Designing a minibinder for a Pseudonocardiales antibiotic biosynthesis monooxygenase

The target, an antibiotic biosynthesis monooxygenase from a Pseudonocardiales bacterium: MTNDHEVVDQAVVVIAHYRAQEGAEDTVAALLAEYSGLVRAEPGCAAFSAHQAYEDPREFVLCERYRDRTAFDQHCTSPHYLSIARDRIRPLLDRRDVTLYKGTLEP

The starting binder, 63 residues long: MSEEEKLIELAKKYGGKLYKYLEGNEVPVLIKSPDGKKLFILRFERDEKGKFKPPTIEILEKQ

Predicted complex (target, then binder):
């Protein structure tokens, strides 16, 4: 969109797969909905969405995009990351797999 | 076959899963390349009639 001479193409794209403990899937979904709004409000967050698998309600994927590595690091130290993601969601999970990808600021 | 069932079958064909957006209408299908070094994200959205439009496709390199 912008005709700026420098294009920043080193966004950090994060794909996180969560598997909720049996019976915790509704709680995890509710916490992710709360968390999503807070992450999207971060100045360095370009996108954040949380999704639940159609055929397995315990499986979730988070699709996250941060402007650069500094923005991602700031996300990982934010109060909502520590209080909601680390302290409330993570204990309810049987599995958590996080992979980082190189991306552009817009997909 | 419903729109969802069509996408579930597509996802299974490539070893992936169909997901639903908890707060919106975007429906991603995530497909890893055989060597695990790339991720293909197909993002589907519904039109006014409830049918899936052609997806946007993003290809990502693992860091």
């Amino acid at each position: 969109m912008t005709n700026d001479h420098e294009v920043v193409d080193q966004a950090v794209v994060v794909i996180a797969h969560y598997r909720a403990q049996e019976g915790a899937e509704d709680t995890v979904a509710a916490l992710l909905a709360e968390y999503s709004g807070l992450v999207r409000a971060e100045p360095g967050c370009a996108a954040f969405s949380a999704h639940q698998a159609y055929e397995d309600p315990r499986e979730f994927v988070l699709c996250e995009r941060y402007r650069d590595r500094t923005a991602f690091d700031q996300h990982c130290t934010s109060p909502h990351y520590l209080s909601i993601a680390r302290d409330r969601i993570r204990p309810l999970l049987d599995r958590r797999d996080v992979t980082l990808y190189k991306g552009t600021l817009e997909p | 076959m419903s729109e969802e069932e069509k996408l579930i079958e597509l996802a299974k064909k490539y070893g992936g899963k169909l997901y639903k957006y908890l707060e919106g209408n975007e429906v991603p299908v995530l497909i890893k390349s055989p060597d695990g070094k790339k991720l293909f994200i197909l993002r589907f959205e519904r039109d006014e009639k409830g049918k899936f439009k052609p997806p946007t496709i993003e290809i990502l390199e693992k860091q």

The site consists mostly of target strands, bordered by a helix and a loop. The binder's first strand and flanking loops form backbone hydrogen bonds with target A50, Q52 and Y54, while its C-terminal end pairs with target L100 and K102.

All structures and binding changes here come from a computational model, with nothing measured. Each variant edits the parent sequence, meaning the best binder so far.

Problem. P34->K changes a binder loop residue with no steady target contact. Would it hurt the predicted grip?

Solution. No, binding should hold steady, and the parent sequence stays. Lysine finds no lasting partner either, which probably explains the tie.

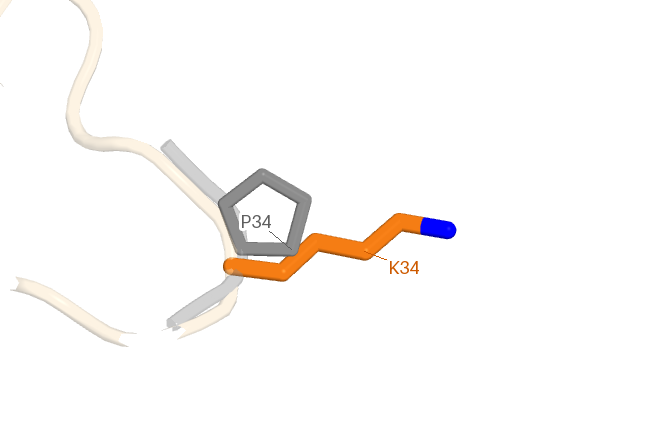
P34->K is shown with the old side chain gray and the new one orange; target residues, blue in these close-ups, are too distant to appear here. Throughout, dashed lines are the polar contacts of just the one model drawn; the text goes by what most predictions agree on, which may be fewer bonds.

Problem. R43->F replaces an arginine in the binder's third strand that lies near the like-charged target R65. What does it do to predicted binding?

Solution. It weakens predicted binding, so R43 stays. The binder can no longer be placed reliably. Removing a repulsion sounds helpful, and the contacts do not explain the loss.

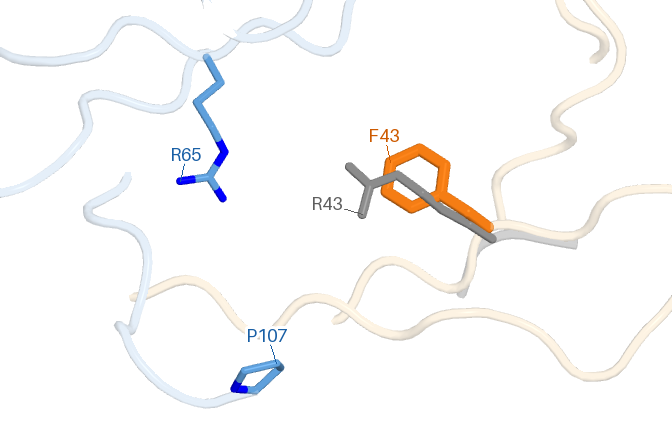
R43->F is shown with target R65 and P107.

Problem. G36->D alters a binder loop glycine that has no lasting contact with the target. Can this variant out-bind the parent sequence in the model?

Solution. Yes, it is predicted to, and D36 is carried forward. Aspartate also makes no steady contact, although binder L22 now meets target H51. Any benefit is probably indirect, perhaps through a less flexible loop.

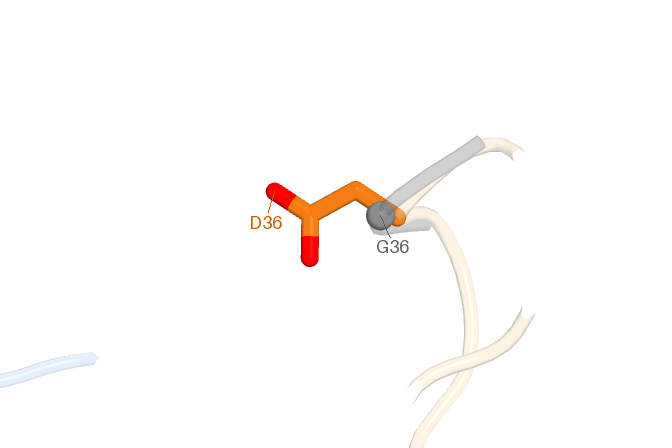
G36->D is shown with no target residue near enough to draw.

Problem. L39->I edits the binder's third strand, where leucine rests against target I15 and Y101. Could it give a tighter modelled hold?

Solution. No, the modelled hold stays similar, and L39 remains. Isoleucine keeps both partners, suggesting that an equally sized hydrophobic side chain serves, even though some contacts elsewhere lapse.

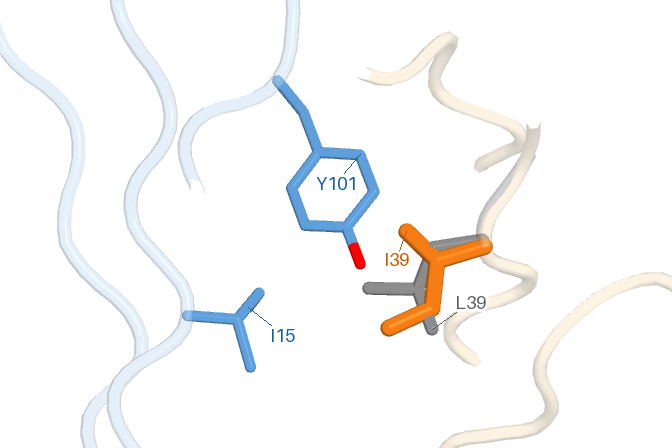
L39->I is shown with target I15 and Y101.

Problem. E58->W replaces a glutamate in the binder's fourth strand that forms a salt bridge with target R65 and touches target P107. Is it a predicted help, a hindrance, or neither?

Solution. A large predicted hindrance, so E58 stays. No dependable binding arrangement emerges. Tryptophan cannot supply the negative charge that pairs with arginine, and its bulk may also fit poorly.

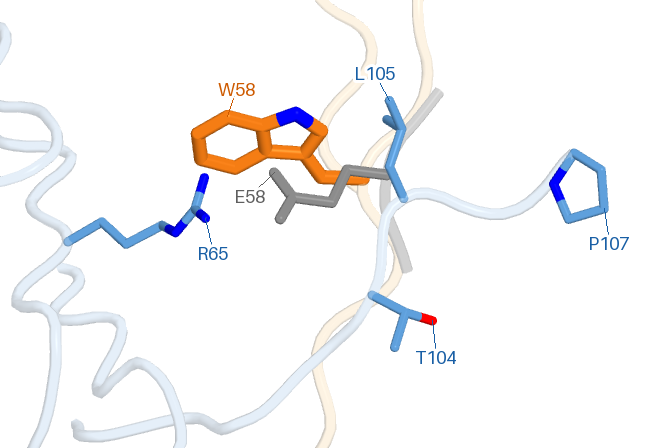
E58->W is shown with target R65, T104, L105 and P107.

Problem. L60->W changes a leucine in the binder's fourth strand that sits against target V13 and Y101. Would it hurt the predicted grip?

Solution. Yes, predicted binding weakens greatly, and L60 is kept. The binder's placement becomes uncertain. Both side chains are hydrophobic, so the likely trouble is a double ring too large for the space.

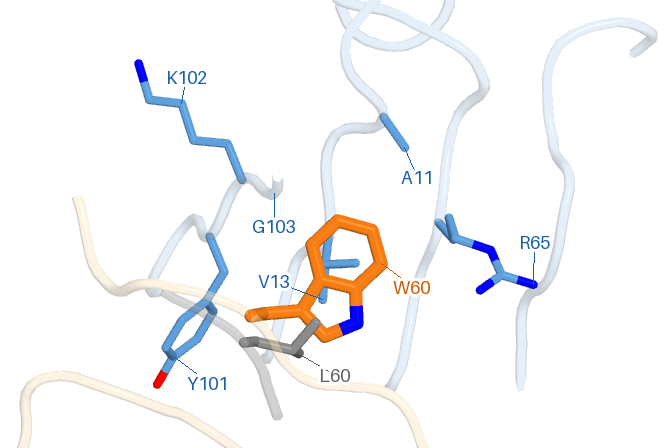
L60->W is shown with target residues including A11, V13, R65 and Y101.

Problem. I8->V shortens a side chain in the binder's first helix that touches target E55. What does it do to predicted binding?

Solution. Nothing notable; predicted binding holds steady and I8 stays. Valine touches target Y54 as well as E55, while binder K20 and V27 lose contact with that tyrosine. These changes may cancel out.

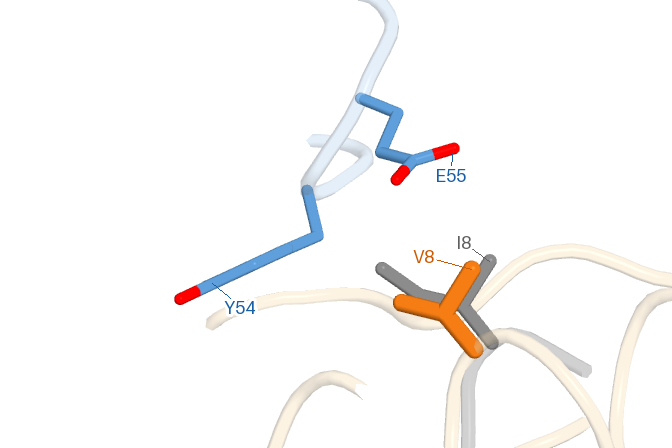
I8->V is shown with target Y54 and E55.

Problem. E61->Y edits the binder's fourth strand, where glutamate shares a backbone hydrogen bond with target K102. Can this variant out-bind the parent sequence in the model?

Solution. No, the prediction is a tie, and E61 remains. Tyrosine keeps the same bond, which uses no side-chain atoms, so the negative charge appears dispensable.

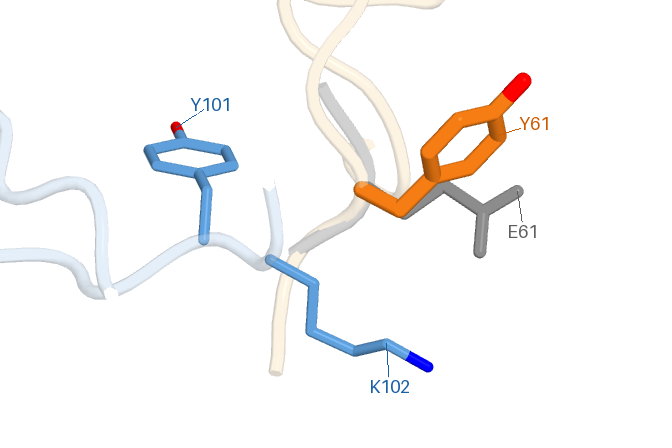
E61->Y is shown with target Y101 and K102.

Problem. I41->W replaces an isoleucine in the binder's third strand that only grazes target I15. Could it give a tighter modelled hold?

Solution. Yes, the modelled hold tightens, and W41 joins the parent sequence. Tryptophan reaches target V13 and C63, probably filling hydrophobic space that isoleucine leaves open. Binder K20 also gains contact with target Q52, while binder V27 loses target Y54.

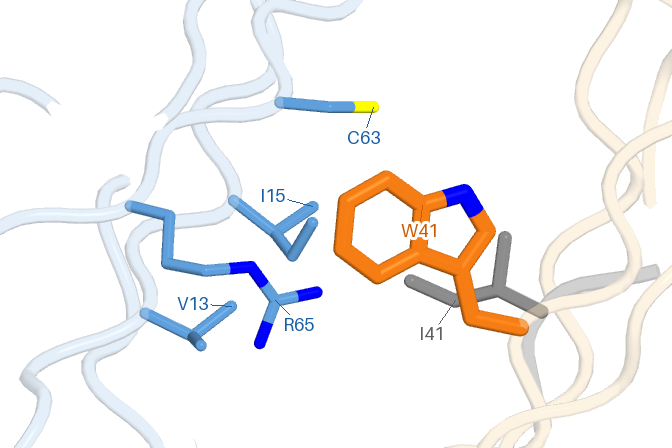
I41->W is shown with target V13, I15, C63 and R65.

Problem. K62->V changes a lysine in the binder's fourth strand that lies against target T99 and Y101. Is it a predicted help, a hindrance, or neither?

Solution. A large predicted hindrance, so K62 stays. Valine touches both of the same residues, so the contacts alone do not explain the drop. Lysine's length or charge may matter.

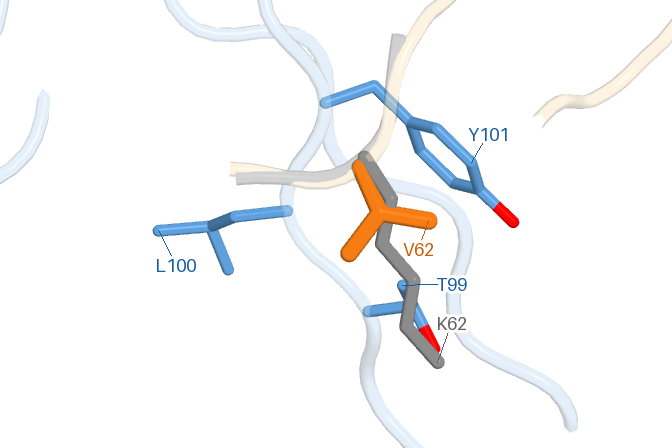
K62->V is shown with target T99, L100 and Y101.

Problem. K62->N puts a neutral, polar side chain in place of that same binder lysine on target T99 and Y101. Would it hurt the predicted grip?

Solution. Yes, predicted binding falls sharply, and K62 again stays. Asparagine touches only target Y101, and binder Q63 loses its backbone bond to target L100, among other shifts. With valine also falling short, the position seems to favor a long, positively charged side chain beside the aromatic ring.

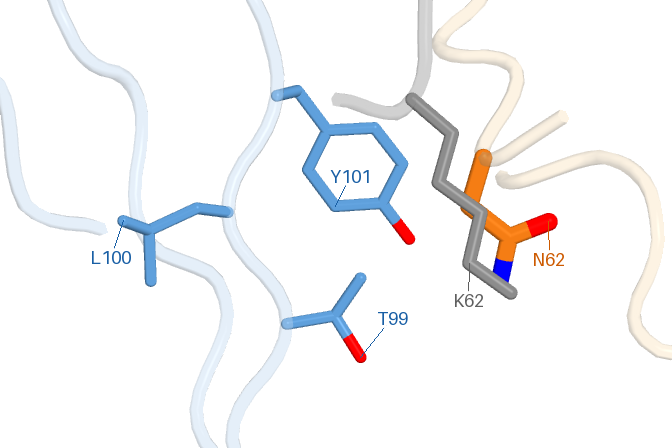
K62->N is shown with target T99, L100 and Y101.

Problem. E26->D shortens a binder loop residue that just brushes target H51. What does it do to predicted binding?

Solution. It weakens predicted binding, and E26 is retained. Aspartate keeps the charge and the marginal contact, but binder L30 loses touch with target I15. The cause is unclear and may be indirect.

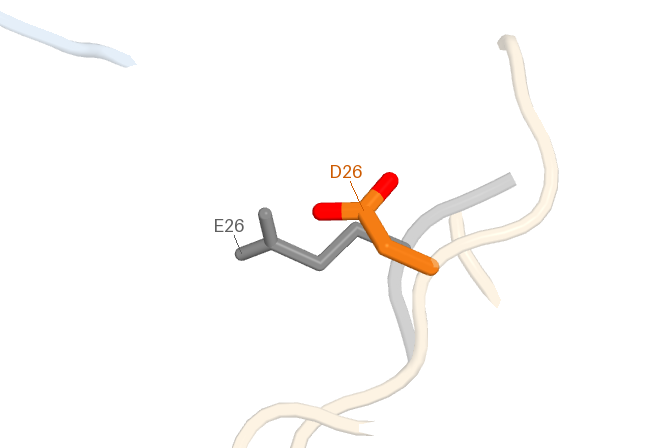
E26->D is shown with no target residue near enough to draw.

Problem. E61->L returns to the binder glutamate whose backbone pairs with target K102. Can this variant out-bind the parent sequence in the model?

Solution. No, it is predicted to fall far short, so E61 stays. Leucine leans on target Y101, the backbone bond disappears, and the binder shifts, altering contacts as far away as its first strand. Since tyrosine is tolerated here, the lost pairing and the shift are likelier causes than the lost charge.

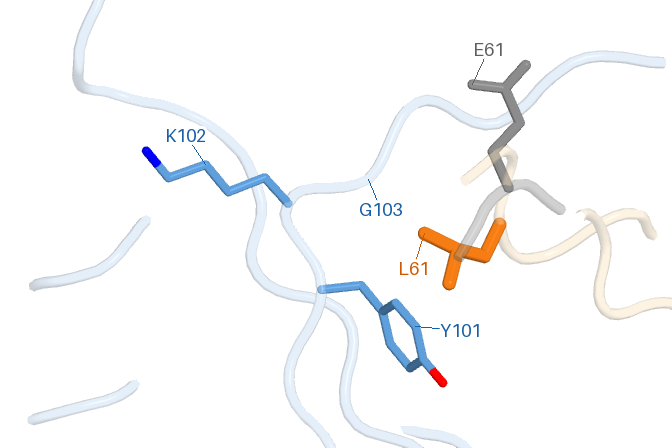
E61->L is shown with target Y101, K102 and G103, with the old binder laid onto the new pose.

Problem. P28->I replaces a proline in the binder's second strand that rests on target H51. Could it give a tighter modelled hold?

Solution. Yes, a much tighter modelled hold, and I28 is carried forward. Isoleucine still meets target H51, and binder V27 regains target Y54, though some other contacts lapse. Isoleucine suits strands and restores the backbone NH that proline lacks, so a better-formed strand may be responsible.

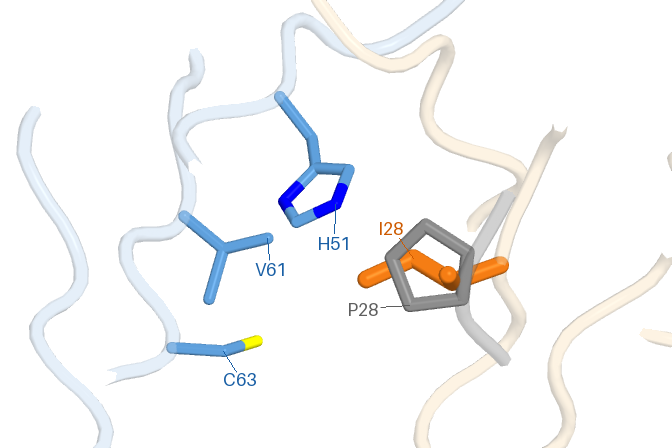
P28->I is shown with target H51, V61 and C63.

Problem. Y19->I edits the binder's first strand, where tyrosine contacts target H51, Q52, A53, F60 and V61. Is it a predicted help, a hindrance, or neither?

Solution. A large predicted hindrance, and Y19 stays. Isoleucine keeps the other partners but no longer reaches target F60, and binder V27 loses target Y54. The long, flat ring probably fills this patch better.

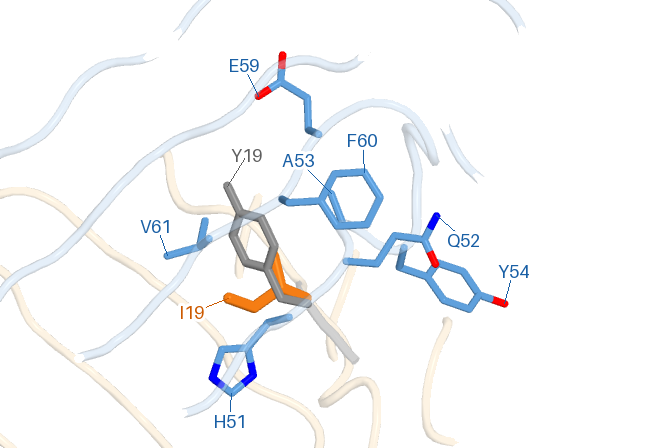
Y19->I is shown with target residues including H51, Q52, A53, F60 and V61.

Problem. L39->F revisits the leucine in the binder's third strand that touches target I15 and Y101. Would it hurt the predicted grip?

Solution. Yes, predicted binding weakens, so L39 remains. Phenylalanine keeps both partners, but binder Q63 loses its backbone bond to target L100. Given that isoleucine ties here, the extra bulk may be nudging the binder's tail away.

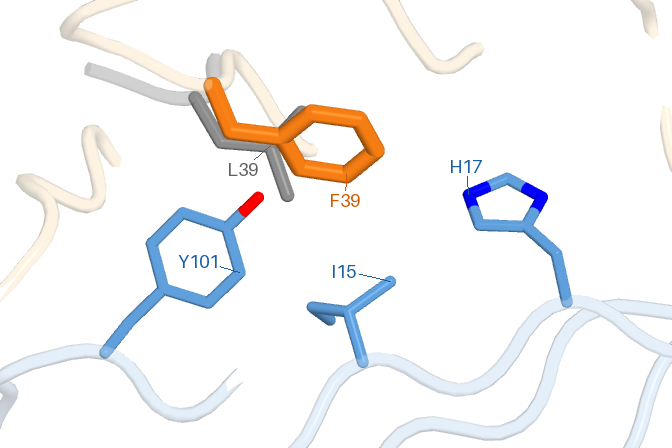
L39->F is shown with target I15, H17 and Y101.

The best design carries G36->D + I41->W + P28->I and is predicted to bind far better than the start: MSEEEKLIELAKKYGGKLYKYLEGNEVIVLIKSPDDKKLFWLRFERDEKGKFKPPTIEILEKQ

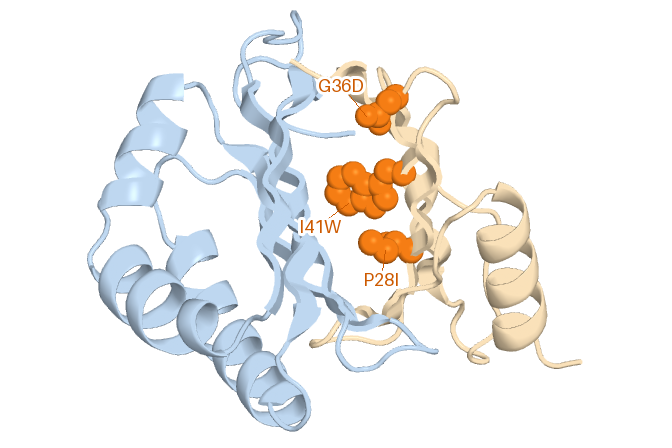
The final complex is shown with the target pale blue, the binder pale orange, and the side chains from G36->D + I41->W + P28->I as orange spheres.

Against this target, the predictions favor a binder with two stretches of backbone pairing: binder L18, K20 and L22 with target Y54, Q52 and A50, and binder E61 and Q63 with target K102 and L100. Across the target's strands, they favor hydrophobic side chains matched to the space. On the binder, that means an aromatic ring at 19, a strand-forming isoleucine at 28, a large tryptophan at 41, and leucine-sized residues at 39 and 60. They also favor binder E58 opposite target R65, the long binder K62 along target Y101, and aspartate at binder loop position 36, away from direct contact.

In the binder, the predictions argue against aromatic bulk at 39, 43, 58 and 60, shorter side chains at 19, 26 and 62, and any edit at 61 that costs its backbone hydrogen bond.